# Reading a nanobody interface on a DUF4258 protein

The target is a DUF4258 domain-containing protein from Actinomycetota, possibly just one domain of it. The binder is a 122-residue nanobody.

Target sequence: MVFVLERIHARHPELRAEDVAHAWEHAIVSAARSDARPFEYLAVGYDARGRLIEMVGRANENGDWVIWHAFTPPTPKARRELGLE

Starting nanobody: QVQLAESGGGLVQAGGSLRLSCAASGRTSSLDVMGWFRQAPGKERDFVAGINLINGGTYYADSVKGRFTITRDNYKNTLYLQMDSLKPEDTAVYYCKGIIVTRPPMRAEIVWGQGTLVTVSS

The predicted pose of the binder on its target:
Amino acid sequence: MVFVLERIHARHPELRAEDVAHAWEHAIVSAARSDARPFEYLAVGYDARGRLIEMVGRANENGDWVIWHAFTPPTPKARRELGLE
Amino acid sequence: QVQLAESGGGLVQAGGSLRLSCAASGRTSSLDVMGWFRQAPGKERDFVAGINLINGGTYYADSVKGRFTITRDNYKNTLYLQMDSLKPEDTAVYYCKGIIVTRPPMRAEIVWGQGTLVTVSS
Repeated sequence: MVFVLERIHARHPELRAEDVAHAWEHAIVSAARSDARPFEYLAVGYDARGRLIEMVGRANENGDWVIWHAFTPPTPKARRELGLE
Repeated sequence: QVQLAESGGGLVQAGGSLRLSCAASGRTSSLDVMGWFRQAPGKERDFVAGINLINGGTYYADSVKGRFTITRDNYKNTLYLQMDSLKPEDTAVYYCKGIIVTRPPMRAEIVWGQGTLVTVSS
């Protein structure tokens, strides 16, 4: 299951929880973050409306994802980290 | 399925050293990240050190930087934690953790070892 934190929509009203959850579940690329928190994951995926969304999350002990960051379109930093540039 | 087994814990005097091992078995090529956590009595399990198995990047909790070193043996699927300059506050059960991530869809499996006790005496 994917849990999307409410702060994402509060900061980015154009991004709803279902948009982010869809993009996460259909991520085209992902990587564990190694610069500070290796158990955190950066991913990029499309939502159901075709927007490309960058996201950061972590799996809890049940294997469910908790997503606290989402942004569209993906930043240059996220693209470099994922090897998209 | 991946299984993790820690070893190397024991009793050591302050200022001493220990090396912990975490042997991974099963479908170990699926592991993305491994790390060490510790739990002192009455406390939550705290992050100690981690390694990204894809690119080799390492990260340490501030409380152990400069004293602990995480490494792995690529051929034996074994993670190590070299612990130097040990202090009584390092006393805890040390756990090895791994994560397997697959897509699509994005799925995570968390794996823990059973733990190994480290006691640091004055």

The target's site spans a helix (Trp24 to His26), strands bearing Ser30, Tyr41, Ala59 and Trp65, and loops that include Arg33, Ser34, Ala36 to Phe39, and Glu61. Residues are numbered sequentially along each chain, not by an antibody scheme.

Every complex here is a computed model, so the binding outcomes are predictions rather than measurements. Each candidate carries one or two substitutions in the nanobody and is compared with the parent, the best design so far.

## 1. I99L

What happens when Ile99 in CDR3 becomes its isomer, leucine?

Result: The modelled interaction gets weaker, and Ile99 stays. Both side chains pack against the target's Phe39 and Tyr41, so the contacts do not explain the difference. Isoleucine's branching may simply fit better.

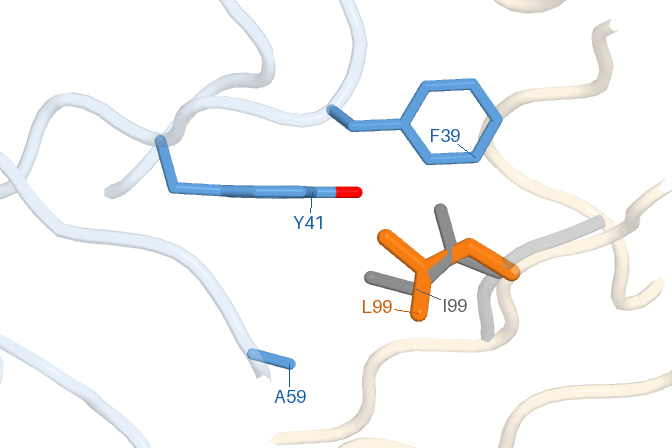
I99L beside target Phe39, Tyr41 and Ala59, with the old side chain gray, the new one orange and target residues blue. Each close-up shows one of several predicted models, with close polar atoms joined by dashes; the description keeps to bonds found in a majority of the models.

## 2. G35V

How does valine fare in place of Gly35, at the end of CDR1?

Result: Predicted affinity is far lower, and the candidate is dropped. Glycine only grazes the target's Phe39, while with valine the model finds no reliable binding arrangement. There may be no room for a branched side chain here.

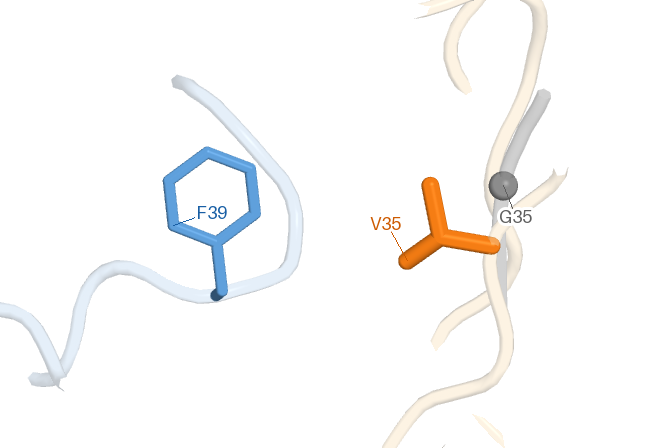
G35V with target Phe39.

## 3. P105K

What follows from replacing Pro105 in CDR3 with lysine?

Result: The modelled interface improves, and this candidate becomes the parent. Lysine, like proline, only brushes the target's Glu25, while binder Ala108 gains contact with target Gly63. A freer backbone or a positive charge near Glu25 might help, although no salt bridge appears.

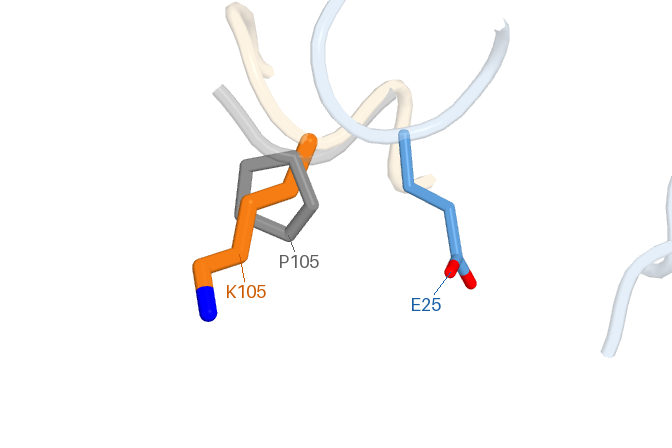
P105K with target Glu25.

## 4. I99F

What does an aromatic ring do at CDR3 position 99?

Result: The calculation strongly disfavors it, so Ile99 remains. Phenylalanine keeps the target's Tyr41 and reaches Ala59 and Trp65, but gives up Phe39. New neighbors apparently cannot make up for isoleucine's fit.

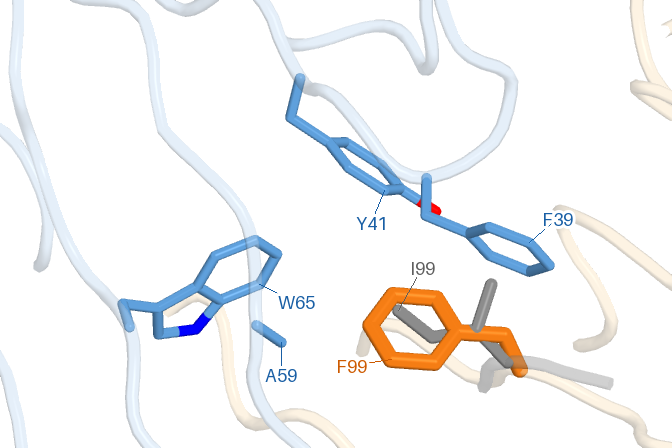
I99F among target Phe39, Tyr41, Ala59 and Trp65.

## 5. I110Y

How does the design respond when Ile110, late in CDR3, becomes tyrosine?

Result: Predicted affinity is higher, and Tyr110 is carried forward. In the parent, isoleucine packs only on the target's Glu61. Tyrosine adds Phe39, Ala59 and Asn60 and hydrogen-bonds to the Ala59 backbone, although binder Ala108 loses target Gly63. A broad ring with a polar tip seems suited to this mixed surface.

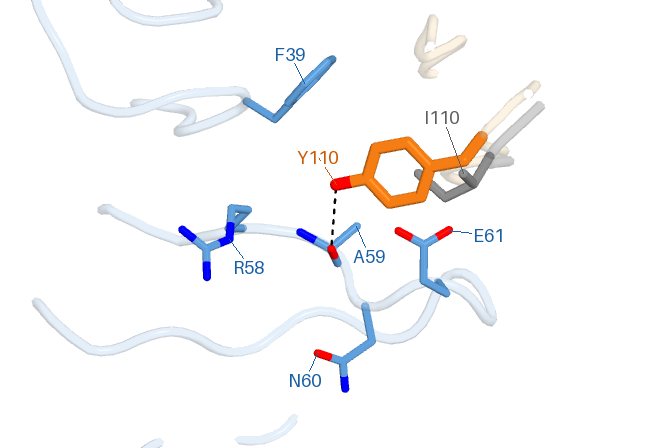
I110Y with target Phe39 and Arg58 to Glu61.

## 6. R103I and Y110R

What if, within CDR3, Arg103 becomes isoleucine and Tyr110 becomes arginine?

Result: The modelled interface deteriorates sharply, and neither substitution is kept. Position 103 trades its hydrogen bond to the target's Ser30 for packing on Ala27 and Val29, while binder Pro104 gains backbone bonds with target His26 and Ala27. Arg110 retains Ala59 and Glu61 but loses Phe39, and its backbone partner shifts from Ala59 to Asn60. Either substitution could be responsible.

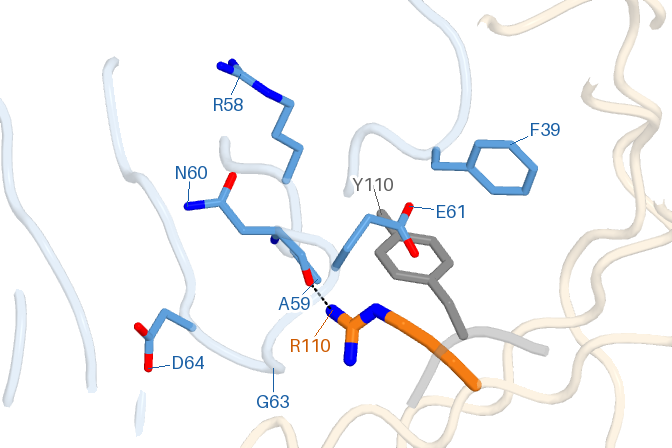
Y110R with target Phe39, Arg58 to Glu61, Gly63 and Asp64.

## 7. A108T

What is the effect of threonine at Ala108 in CDR3?

Result: The modelled interaction gets much weaker, and the parent stands. Alanine rests against the target's Trp65, whereas threonine leaves no trustworthy model of the complex. Its extra bulk or its hydroxyl may be hard to accommodate beside that ring.

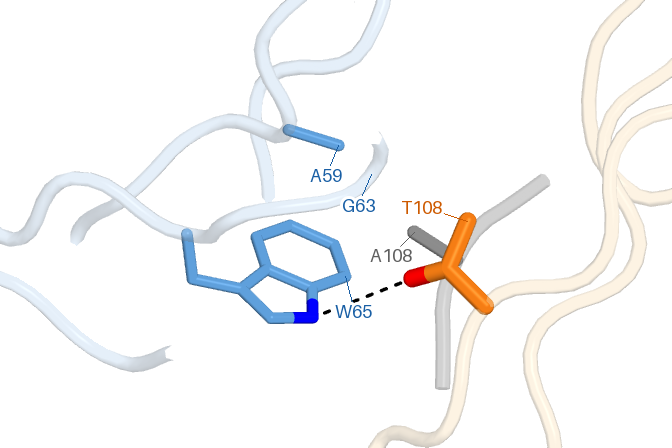
A108T near target Ala59, Gly63 and Trp65.

## 8. G35K

How does a long, flexible lysine compare with Gly35 in CDR1?

Result: Predicted affinity is much lower, so glycine stays. Its faint contact with the target's Phe39 again gives way to an uncertain binding arrangement. Since valine and lysine differ so much, the shared problem is probably the presence of a sizeable side chain.

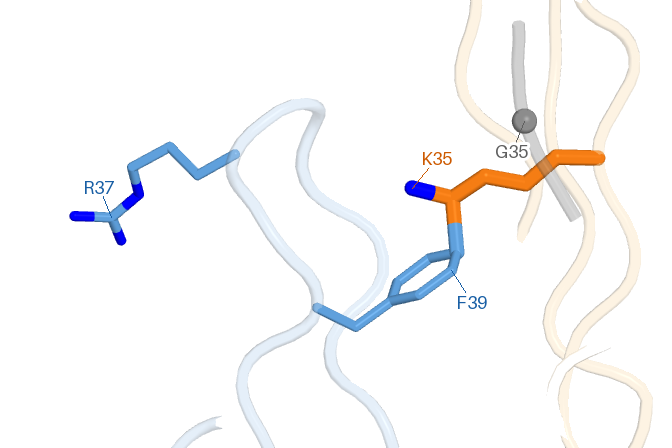
G35K near target Arg37 and Phe39.

## 9. D32N and M34S

In CDR1, what comes of changing Asp32 to asparagine and Met34 to serine?

Result: The pair is heavily disfavored by the calculation and is discarded. Asn32 keeps the hydrogen bond to the target's Tyr41 but no longer packs against it. Ser34 packs on Phe39, which methionine scarcely reached. Losing the charge may matter, as may shrinking a residue that usually points into the nanobody core, but the two cannot be separated.

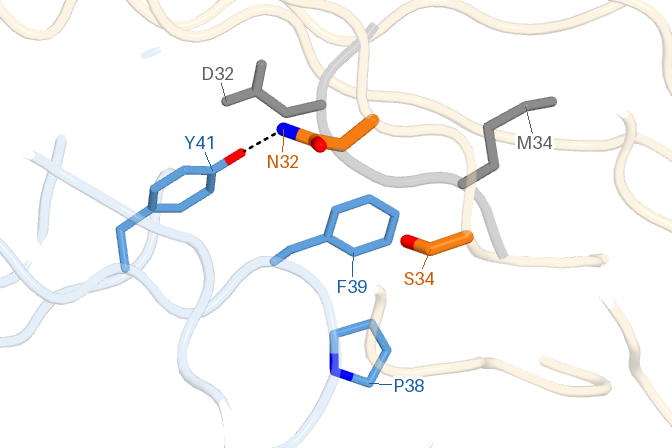
D32N and M34S with target Pro38, Phe39 and Tyr41.

## 10. Y110P

What happens with proline in place of Tyr110 in CDR3?

Result: The modelled interaction weakens, and Tyr110 is retained. Proline holds only the target's Glu61, losing Phe39, Asn60 and Ala59, including the hydrogen bond. Binder Tyr59 and Ala108 pick up target Ala36 and Gly63 respectively, apparently too little to compensate.

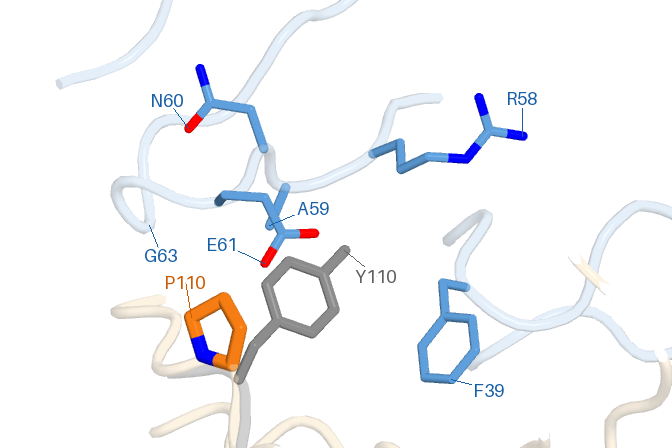
Y110P with target Phe39, Arg58 to Glu61 and Gly63.

## 11. R103D

What does reversing the charge of Arg103 in CDR3 do?

Result: The modelled interface deteriorates markedly, and arginine stays. Arginine hydrogen-bonds to the target's Ser30, which the shorter aspartate hardly reaches. With no second substitution involved, this suggests that arginine's length, charge or hydrogen-bond donation matters.

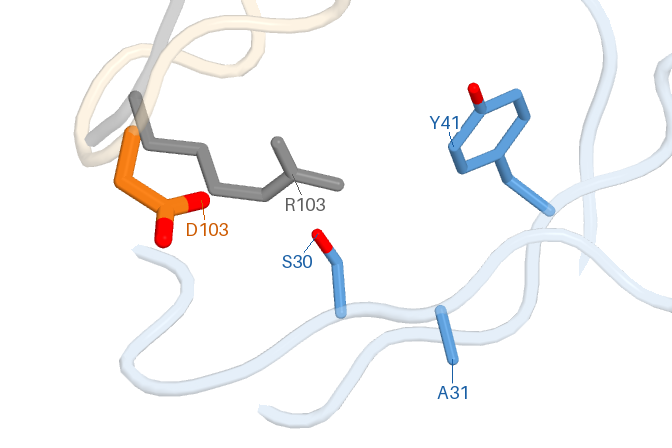
R103D near target Ser30, Ala31 and Tyr41.

## 12. Y59W

How does tryptophan compare with Tyr59 in CDR2?

Result: The calculation favors it, making this the new parent. Tyrosine packs on the target's Ser34 and Pro38 and bonds to the Phe39 backbone. Tryptophan instead packs on Arg33 and Ser34 and bonds to the Arg33 backbone, while binder Ile99 loses target Tyr41. The larger ring may lie better along this target loop.

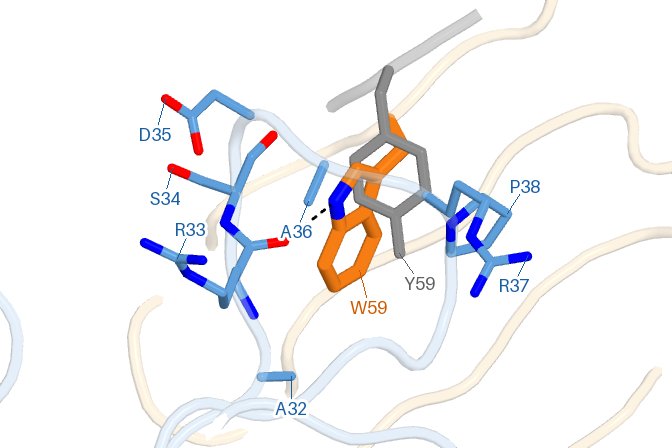
Y59W along target Ala32 to Pro38.

## 13. N52V and M106V

What if valine replaces both Asn52 in CDR2 and Met106 in CDR3?

Result: Predicted affinity is far lower, and both are rejected. Val52 touches the target's Ala32 but loses asparagine's hydrogen bond to its backbone. Met106 packs among target Trp24, Ala27, Ser30 and Trp65, with a backbone bond to Trp65; Val106 instead meets Met1 and Glu25. Binder Lys105 moves onto target Trp24 and Ser30, and binder Trp112 loses its bond to Glu61. The loop appears to shift, though neither substitution alone can be blamed.

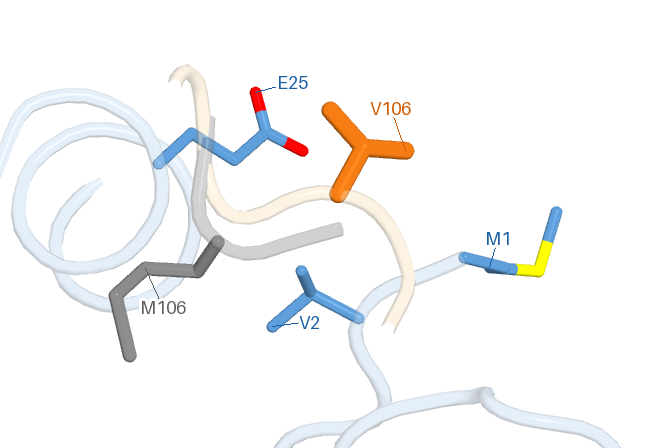
M106V with target Met1, Val2 and Glu25, the old binder laid onto the new pose.

## 14. Y110N

What does asparagine bring to CDR3 position 110?

Result: The modelled interaction gets far weaker, so tyrosine remains. Asparagine hydrogen-bonds to the backbone of target Asn60 and Glu61, but tyrosine's packing and its bond to Ala59 disappear. Polar contacts alone seem a poor exchange for the ring.

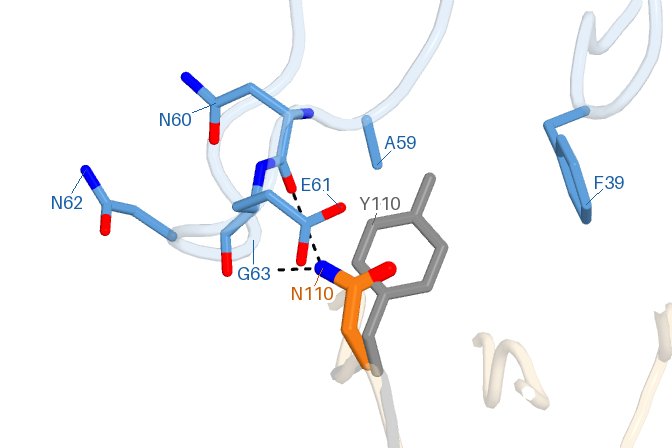
Y110N with target Phe39 and Ala59 to Gly63.

## 15. K105P

What happens if Lys105 in CDR3 returns to proline in the current parent?

Result: The reversal is strongly disfavored by the calculation, and Lys105 stays. Either residue only skims the target's Glu25, so direct contacts explain little. Binder Trp59 loses its bond to the target's Arg33 backbone, although some packing appears elsewhere. Lysine is now preferred in two backgrounds, perhaps through loop shape or charge.

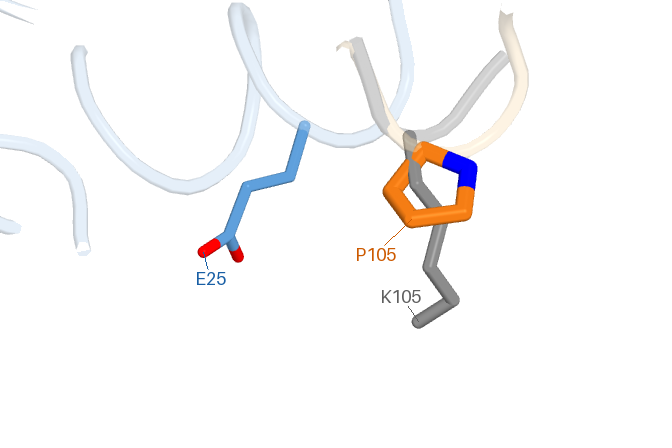
K105P with target Glu25.

## 16. D32E and N55D

How does the design fare with glutamate for Asp32 in CDR1 and aspartate for Asn55 in CDR2?

Result: The modelled interaction gets stronger, and both enter the parent. Glu32 preserves aspartate's packing and hydrogen bond with the target's Tyr41. Asn55 has no consistent partner, but Asp55 bonds to target Ser34, as binder Asn52 now does too. Binder Trp59 shifts from target Arg33 to Arg37. The bonds around Ser34 plausibly help, but the credit belongs to the pair.

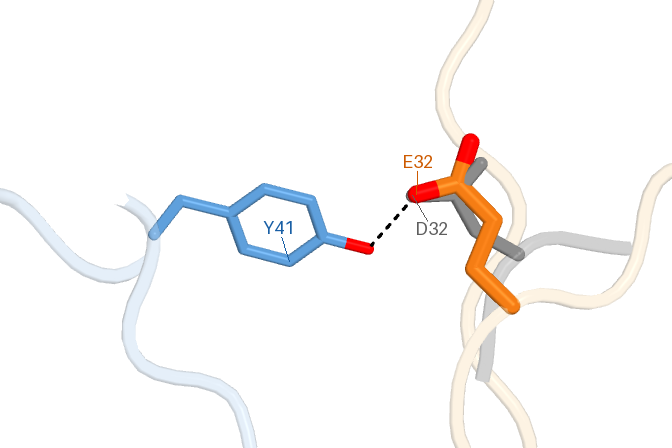
D32E with target Tyr41.

## 17. Y110L

How does leucine compare with Tyr110 in CDR3?

Result: Predicted affinity is lower, and the parent is unchanged. Leucine packs on the target's Ala59 and Glu61 but misses Phe39, Asn60 and the backbone hydrogen bond. Binder Ile99 regains target Tyr41. Nonpolar bulk seems to do only part of tyrosine's job.

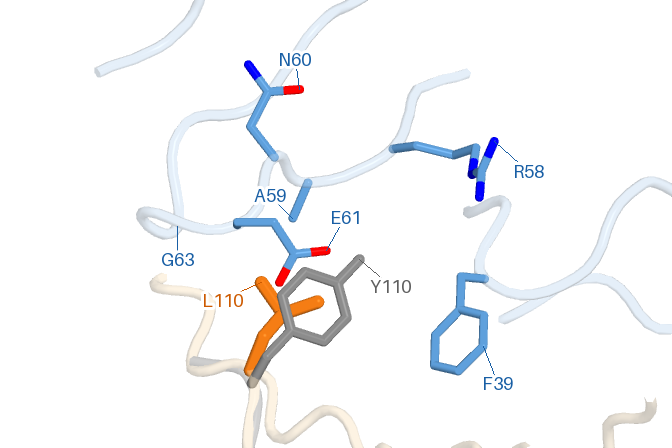
Y110L with target Phe39, Arg58 to Glu61 and Gly63.

## 18. W59Y and Y110D

What follows when Trp59 in CDR2 reverts to tyrosine and Tyr110 in CDR3 becomes aspartate?

Result: The modelled interface deteriorates greatly, and neither is adopted. Tyr59 keeps the target's Arg37 and Pro38 but loses tryptophan's packing on Ser34 and its bonds to the Ser34 and Ala36 backbone. Asp110 makes only marginal contact with target Asn60 and Glu61. That glutamate also loses its salt bridge with binder Lys97 and its bond with Trp112. Repulsion between the acids is plausible, though both substitutions may contribute.

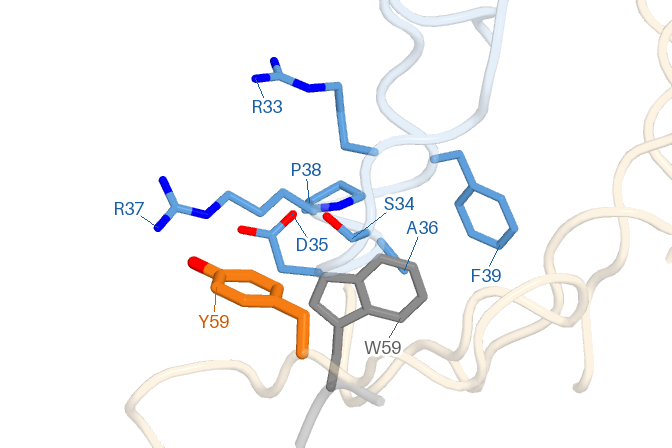
W59Y along target Arg33 to Phe39.

## What the predictions favor

The best design is candidate 16, carrying D32E, N55D, Y59W, P105K and I110Y. Its interface is confidently modelled, and the calculation favors it far above the start.

Final nanobody: QVQLAESGGGLVQAGGSLRLSCAASGRTSSLEVMGWFRQAPGKERDFVAGINLIDGGTWYADSVKGRFTITRDNYKNTLYLQMDSLKPEDTAVYYCKGIIVTRPKMRAEYVWGQGTLVTVSS

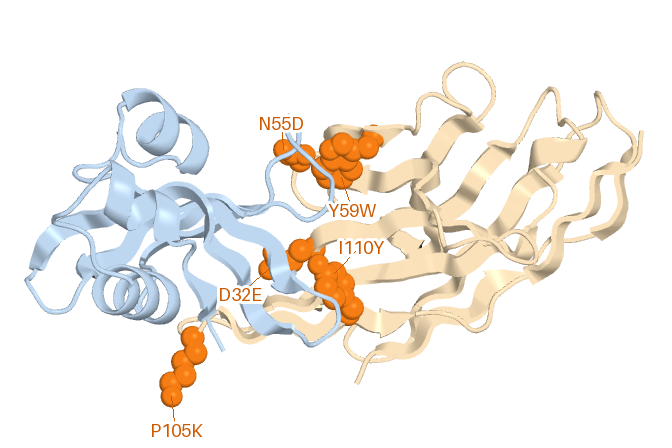
The final complex, with the target pale blue, the binder pale orange and side chains that differ from the start as orange spheres.

The target's Phe39 is a hub, contacted by binder Val33, Phe37, Lys97, Ile99 and Tyr110. Here the predictions favor isoleucine at binder position 99 and tyrosine at 110, where it spans from Phe39 to Glu61 and bonds to the Ala59 backbone. Binder Lys97 and Trp112 supply polar partners for target Glu61.

Along the target's Ser34 to Pro38 loop, the models prefer a large aromatic, Trp59, with Asn52 and Asp55 bonding to Ser34. Binder Glu32 engages target Tyr41, though it and Asp55 are supported only as a pair. Around target Trp65 and Ser30, the favored binder offers nonpolar Val101, Met106 and small Ala108, plus Arg103 for hydrogen bonding, with lysine rather than proline at 105.

The calculations argue against enlarging the binder's Gly35 or Ala108, putting leucine or phenylalanine at 99, making 103 acidic, or giving up the ring at 110.